Side-chain edits in a minibinder against polyketide cyclase

The target is polyketide cyclase from Ornithinibacillus bavariensis, possibly one domain of it: MQVGDAIEFVGPGVEGDQTVHIYGRLLAFEEYKLLSYTDHPGPSHHDRHAELESTVTIRLNTVGNCTLLQLVNDQWTDNNPQFEKADQFWWMILSNIKTIAETGKPLDFGYKV

The starting minibinder is: MKKYKFKDYVYYIIKDEKGRIIEVLIFVPEEKFKKILKKFLKEKKIKVKNSLLEKILEIIFYNSGLKYYPILK

Structure prediction before any mutation:
């Protein structure tokens, strides 16, 4: 895995096909510390997907007996409609990670992202 | 200057004054978090080369209910 490598997030599409829902490129990584990548909606989500970009950066730090997971989604292209969606969903997603870590079971929000 | 509160097992959402940055912080028990990452890997067929961080992406996108798999090309 190298900086500049393509990354894709693949899953079932609306027709039951394997669909690229999110794609981008790796910007940085340090094992157990840092991951950063560019984020685009997949072609099935927007016609102008290539122009719709932001950056996701995930950092992990040890604080006592806990891991602090910090996620930043920034560097949004102008008038990017994905911003409002990301504003709704990241905190729900990270809440679910915390619930799984603490209880062993996921929350189910019922949303498709 | 933005401030955030810290509580065990609590998360915060922090935005800058322009509203152009989304920042979310969570604190998770480190041993339980590592255990979940290891368990999650056992349930996959896909070989993962960059172990922990690629697994975190998978947890974010798969276990959040999106059912997305990260693939590095």
């Amino acid at each position: 895995m190298q900086v500049g490598d393509a990354i894709e997030f693949v899953g079932p599409g609306v027709e039951g096909d394997q669909t690229v829902h999110i794609y981008g490129r790796l910007l940085a990584f340090e094992e157990y510390k840092l991951l950063s990548y560019t984020d685009h909606p997949g072609p099935s989500h927007h016609d102008r997907h290539a122009e719709l970009e932001s950056t996701v950066t995930i950092r992990l730090n040890t604080v006592g007996n806990c891991t602090l997971l910090q996620l930043v989604n920034d560097q949004w292209t102008d008038n990017n409609p994905q911003f409002e969606k990301a504003d709704q969903f990241w905190w729900m997603i990270l809440s679910n990670i915390k619930t799984i870590a603490e209880t062993g079971k996921p929350l189910d929000f019922g949303y498709k992202v | 200057m933005k401030k955030y509160k810290f509580k065990d097992y609590v998360y915060y959402i922090i935005k800058d004054e322009k509203g152009r940055i989304i920042e979310v912080l969570i604190f998770v028990p480190e041993e339980k978090f590592k255990k979940i990452l290891k368990k999650f890997l056992k349930e996959k067929k896909i070989k993962v080369k960059n172990s922990l961080l690629e697994k975190i992406l998978e947890i974010i996108f798969y276990n959040s209910g999106l059912k997305y798999y990260p693939i590095l090309k």

All structures and outcomes here are computed predictions of binding, and none has been measured.

Trial 1 changes I to F at binder position 36 and is expected to enhance affinity. In the binder's first helix, isoleucine rests against target I100 and A101. Phenylalanine keeps both and also reaches I97, so the ring probably covers this nonpolar stretch of target helix more fully. Nearby, binder K32 gains a hydrogen bond to the backbone of target E102, while binder I26 and V28 give up some packing. This design becomes the parent, the one on which further edits are made.

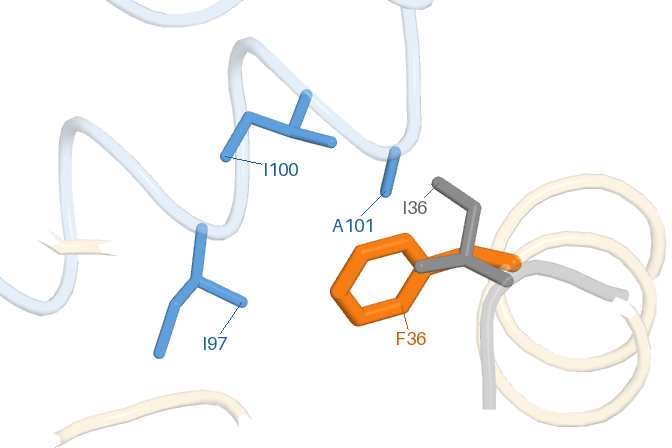
I to F at position 36 beside target I97, I100 and A101, with the old side chain gray, the new one orange and target residues blue. In every panel, a dashed line is a polar contact in that particular model; the discussion ignores those that don't recur across predictions.

Trial 2, I to F at position 26, is predicted to impair binding. Either residue, in the binder's third strand, pairs its backbone with target L69 and touches L69, L94 and K98. The ring finds no new partner, and binder N63 loses its hydrogen bond to target N96. Extra bulk may shift the fit, though the local contacts do not show why. The parent keeps I26.

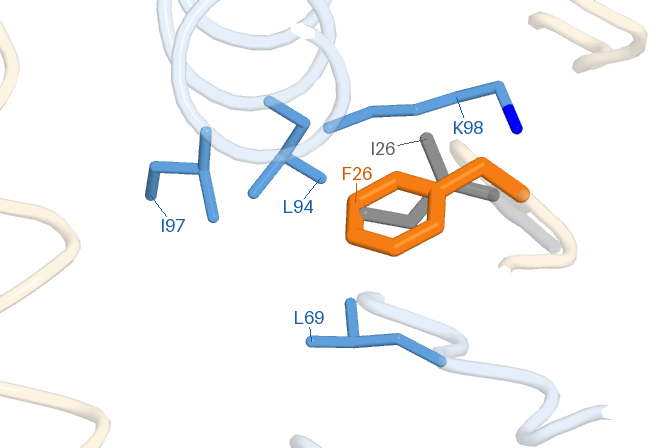
I to F at position 26, with target L69, L94, I97 and K98.

Trial 3 combines V to E at position 10, L to Y at position 52 and N to Y at position 63, and is expected to help. In the binder's second helix, Y52 keeps target Y32 and adds L60, while Y63 trades a hydrogen bond to target N96 for contact with I100. Binder V10 only grazes the target, and E10 makes no lasting contact. Broader nonpolar coverage by the tyrosines is a plausible cause, but no edit is tested alone. All three carry forward.

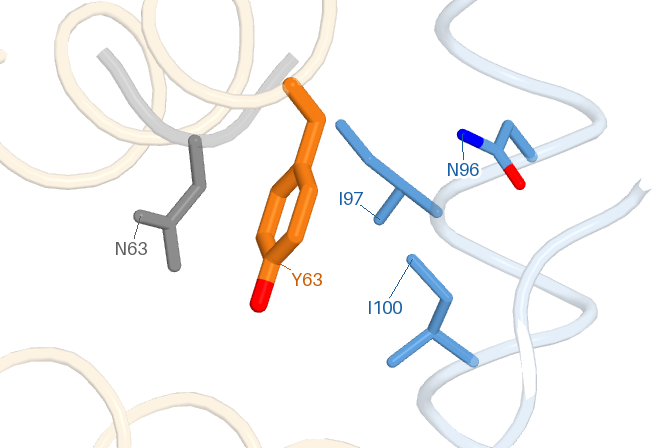
N to Y at position 63, with target N96, I97 and I100.

Trial 4, V to I at position 28, leaves predicted binding about the same. This strand residue keeps its backbone hydrogen bond to target T67 and its contact with K98. The extra carbon reaches target A101, apparently to little effect, and V28 stays.

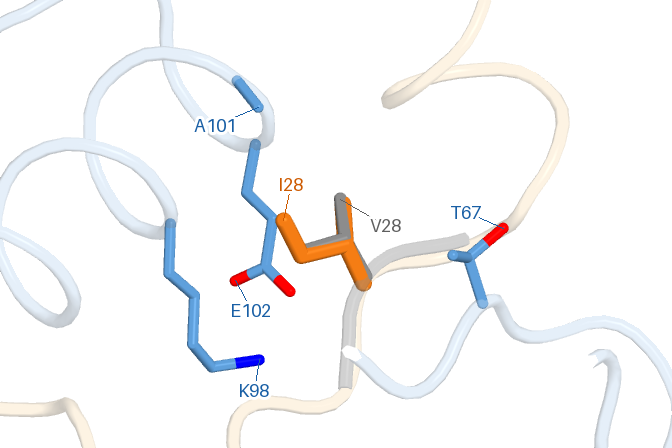
V to I at position 28, with target T67, K98 and A101.

Trial 5 makes L to F at position 72, with no real change in expected affinity. Leucine, in the binder's fourth strand, lies against target M1 and I7, and phenylalanine extends to L35 as well. The site seems to have room for a ring without rewarding it, so the parent is unchanged.

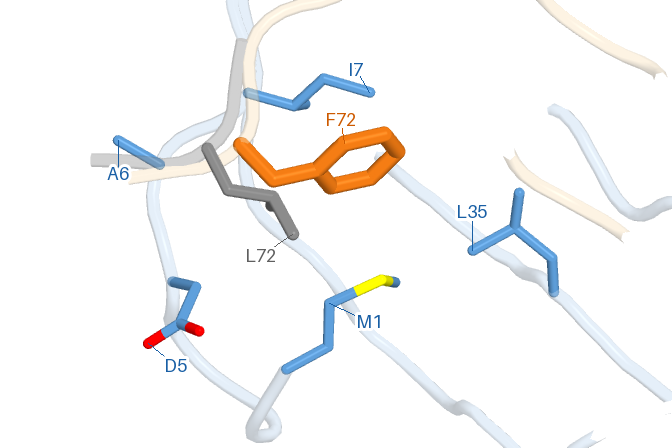
L to F at position 72, with target M1, I7 and L35.

Trial 6, E to N at position 23, is expected neither to help nor to hurt. Both residues hydrogen bond to target Q70 from the third strand and touch V72, although the shorter asparagine loses its packing against Q70. This suggests that the negative charge is dispensable. The edit is not kept.

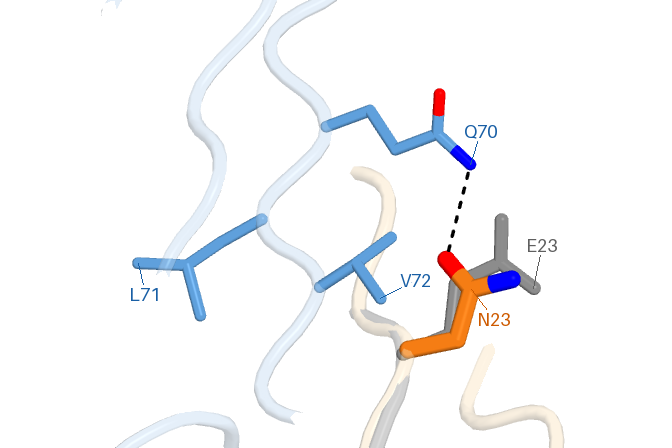
E to N at position 23, with target Q70, L71 and V72.

In trial 7, K to R at position 73 is predicted to be neutral. At the binder's C terminus, arginine preserves the backbone pairing with target A6 and the salt bridge to E8, adding some packing against A6. Either positive side chain seems to serve, and K73 remains.

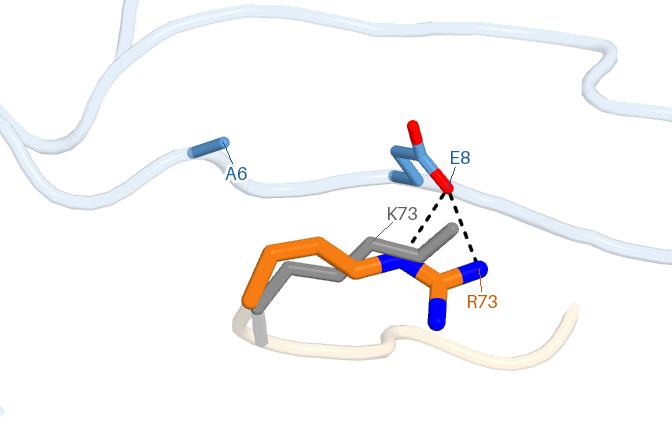
K to R at position 73, with target A6 and E8.

Trial 8 brings together I to L at position 26, I to M at position 60 and Y to N at position 63, and is expected to reduce affinity. Binder L26 keeps its backbone bond to target L69 but stops packing against it. In the second helix, M60 gains target I58 while losing F89 and L94, and N63 only brushes target I100, which the tyrosine covers. Thinner hydrophobic packing is the likely cost, though it cannot be pinned on one edit. All are dropped.

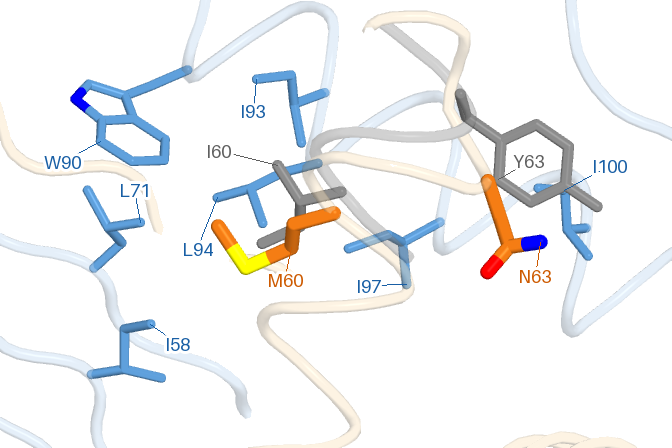
I to M at position 60 and Y to N at position 63, with target I58, W90, I93, L94, I97 and I100.

Trial 9, F to L at position 27, makes little difference to predicted binding. This third-strand residue keeps target L68 and its backbone hydrogen bond to K98, and exchanges target V63 for C66. An aromatic ring appears unnecessary here, but the parent stays as it is.

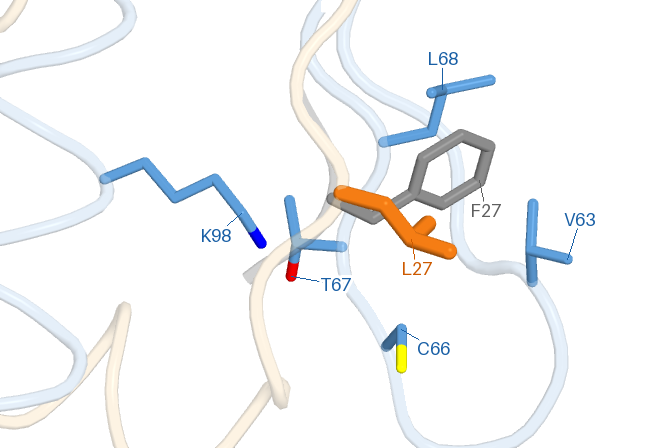
F to L at position 27, with target V63, C66, L68 and K98.

Trial 10 changes I to K at position 71, and expected affinity holds level. Backbone pairing of the fourth strand with target E8 persists, as does contact with target V10, presumably because lysine's long carbon chain can stand in for isoleucine. No salt bridge to E8 appears. The parent retains I71.

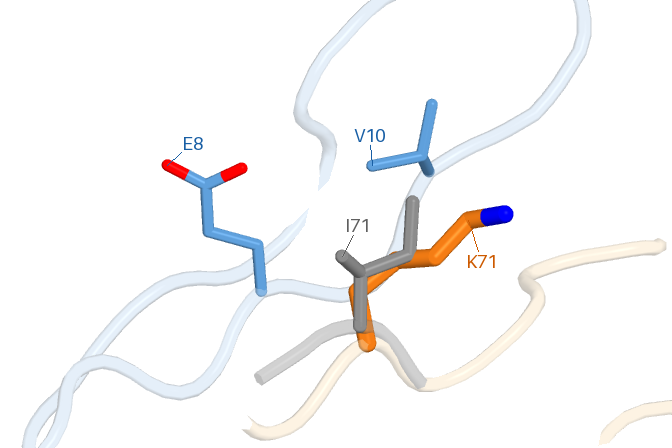
I to K at position 71, with target E8 and V10.

Trial 11 makes F to I at position 27, L to F at position 53 and L to I at position 72, which together are predicted to improve binding. In the second helix, F53 keeps leucine's contacts with target K33, L34, L35 and L60 and adds Y32 and I58, while its neighbor Y52 gains a backbone hydrogen bond to target E31. Binder I27 swaps target V63 for C66, and binder I72 adds target D5. Better filling of the largely hydrophobic patch around F53 is an attractive explanation, but that edit is not isolated. All three enter the parent.

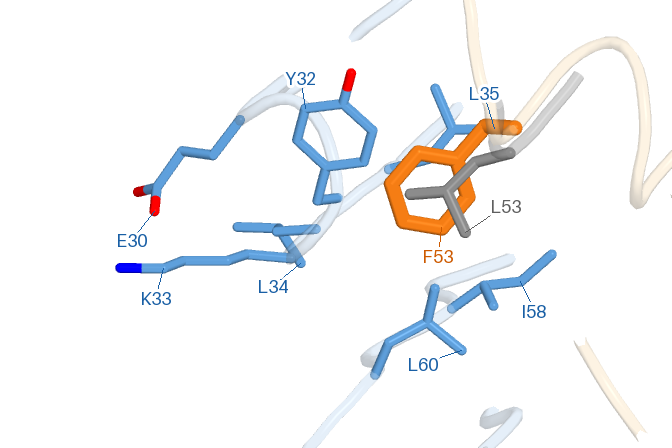
L to F at position 53, with target Y32, K33, L34, L35, I58 and L60.

Trial 12 combines V to A at position 28, Y to N at position 69 and I to E at position 72, and is expected to reduce affinity sharply. Binder A28 no longer reaches target K98. E72 loses the contacts with target M1, D5 and I7, plausibly because a carboxylate suits neither nonpolar neighbors nor an aspartate. Binder N69 pairs its backbone with target E8 instead of V10, which now pairs with binder K67, suggesting that the fourth strand has slipped out of register. Any of these could contribute, and none is kept.

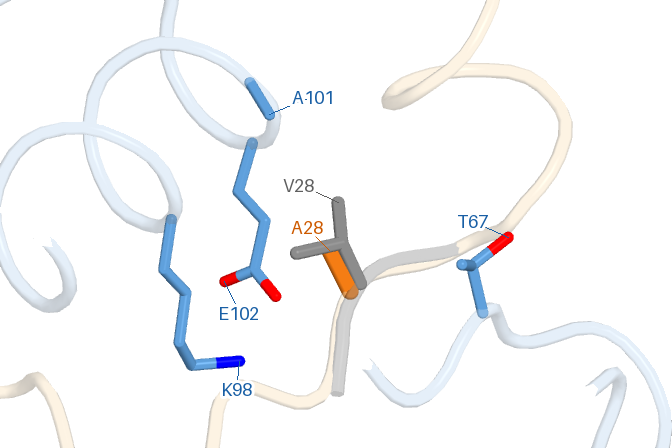
V to A at position 28, with target T67, K98 and A101.

Trial 13, P to L at position 70, is expected to hurt. Proline in the fourth strand sits against target F9, and leucine touches both F9 and I7, so the local contacts do not explain the result. Proline's rigidity may help shape this segment, and binder Y52 also loses its hydrogen bond to target E31. P70 stays.

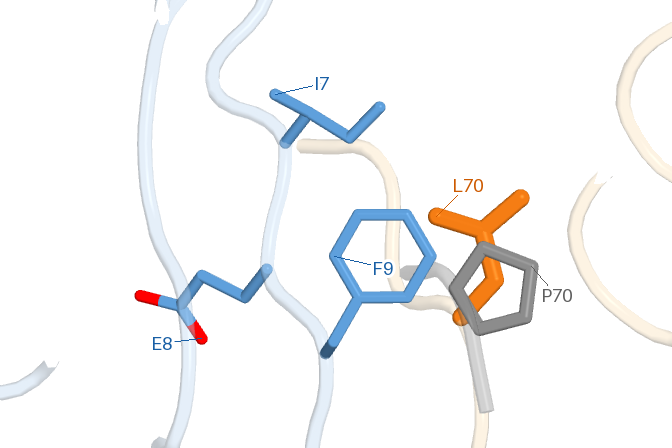
P to L at position 70, with target I7, E8 and F9.

Trial 14 repeats V to I at position 28 on the current parent, and predicted binding is essentially unchanged. Both residues pair with target T67 and lean on K98, this time with no added A101 contact. As in trial 4, valine seems large enough, and it remains.

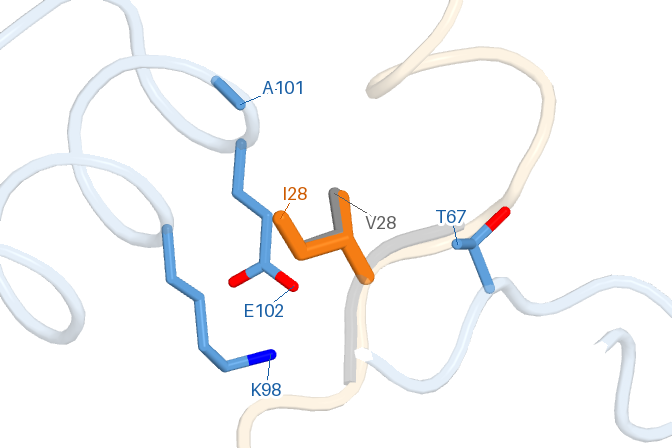
V to I at position 28, with target T67, K98, A101 and E102.

With K to R at position 32, S to N at position 51 and I to S at position 71, trial 15 is predicted to impair binding. Binder R32, in the first helix, keeps its hydrogen bond to target E102 and adds A101, while loop residue N51 adds target M1 to its F29 contact. Binder S71 still pairs with target E8 but loses V10. Since the tolerated lysine at 71 keeps V10, that loss is a reasonable suspect, although the other edits may share the blame. The parent is unchanged.

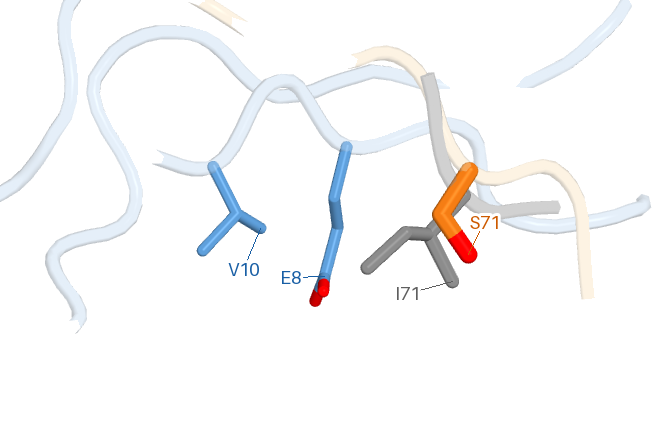
I to S at position 71, with target E8 and V10.

Trial 16, I to A at position 59, is expected to enhance affinity. Isoleucine in the second helix presses against target I97, which alanine hardly reaches. Binder Y63 picks up I97, while binder I60 loses it and binder F33 and L57 also shed contacts. The contacts alone do not explain the gain, which might come from relieved crowding or alanine's strong preference for helices. A59 joins the parent.

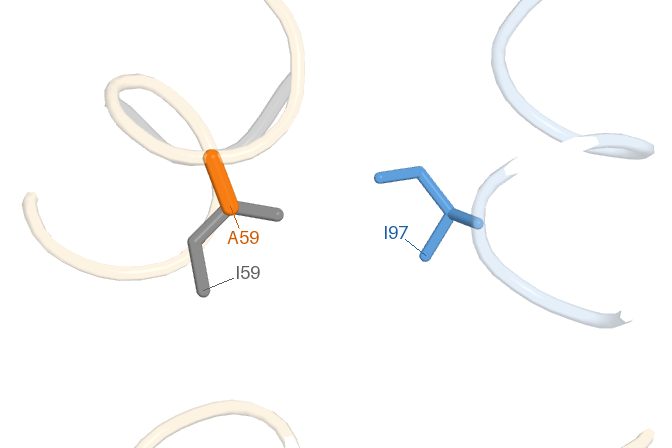
I to A at position 59, with target I97.

Trial 17 makes K to Q at position 15, V to Q at position 24 and I to L at position 72, a set that is expected to hurt. Q15, in the second strand, loses the salt bridge to target D87. Q24 keeps its backbone pairing with target L71 but loses L94 and puts a polar amide beside W90 and W91. Binder L72 trades target D5 for L26. The lost charge pair and the polar group in a hydrophobic site are both plausible causes. The edits are discarded.

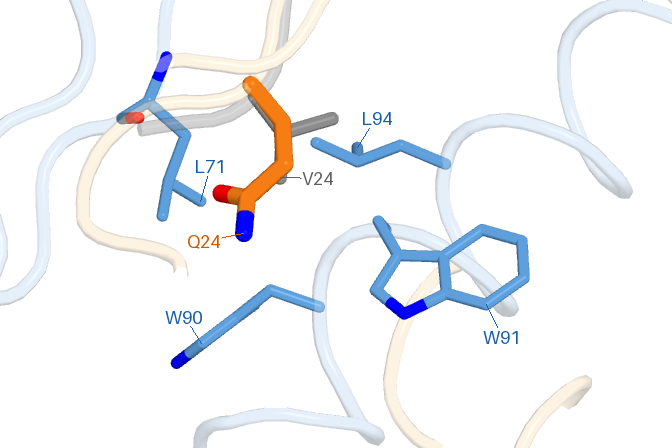
V to Q at position 24, with target L71, W90, W91 and L94.

Trial 18, Y to P at position 9, has no appreciable effect on predicted affinity. This loop residue moves its contact from target L107 to K98, and binder F6 loses target W91. These loop contacts seem to matter little, and Y9 is retained.

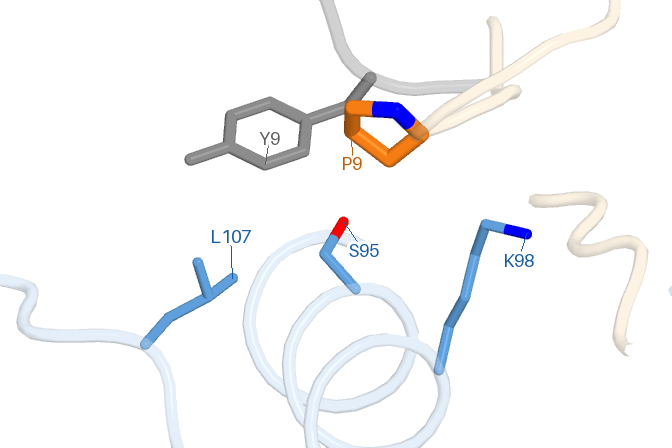
Y to P at position 9, with target S95, K98 and L107.

The best design overall is the parent from trial 16, which carries E10, I27, F36, Y52, F53, A59, Y63 and I72. It is predicted to bind far better than the start, with a confidently modelled interface.

Its sequence is: MKKYKFKDYEYYIIKDEKGRIIEVLIIVPEEKFKKFLKKFLKEKKIKVKNSYFEKILEAIFYYSGLKYYPIIK

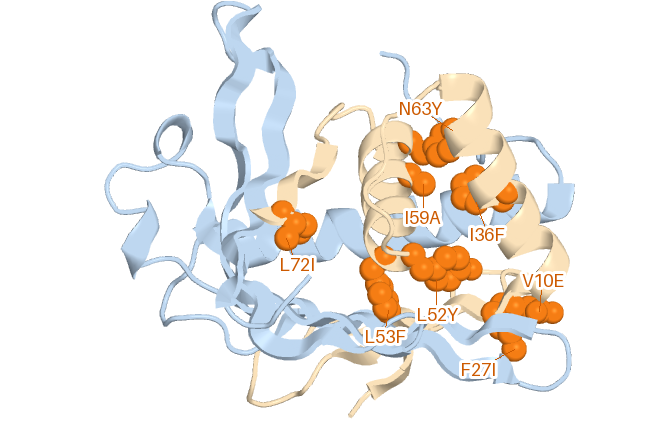
The final complex, with the target pale blue, the binder pale orange and side chains that differ from the start as orange spheres.

Against this target, the predictions favor two paired strands together with hydrophobic helical faces. Binder positions 22, 24, 26 and 28 pair with target N73, L71, L69 and T67, and branched aliphatic side chains suit them. Binder positions 69, 71 and 73 pair with target V10, E8 and A6. That strand does well with proline at 70, a side chain at 71 that reaches target V10, a hydrophobic residue at 72, and lysine or arginine at 73.

On the helices, the predictions favor phenylalanine at 36 against target I97, I100 and A101, and a small alanine at 59. Aromatics at 52 and 53 near target Y32 and L60, tyrosine at 63, isoleucine at 60 and lysine at 15 opposite target D87 are also supported, though only by combined edits. Binder positions 9, 23 and 27 tolerate the substitutions tried.

The predictions argue against phenylalanine at 26 and leucine at 70. Less certainly, they disfavor a polar residue at 24, very short side chains at 28 or 71, asparagine at 69 and an acid at 72. An added contact often brings no predicted gain, so judge a side chain by how well it fits its patch and whether the strand pairing survives.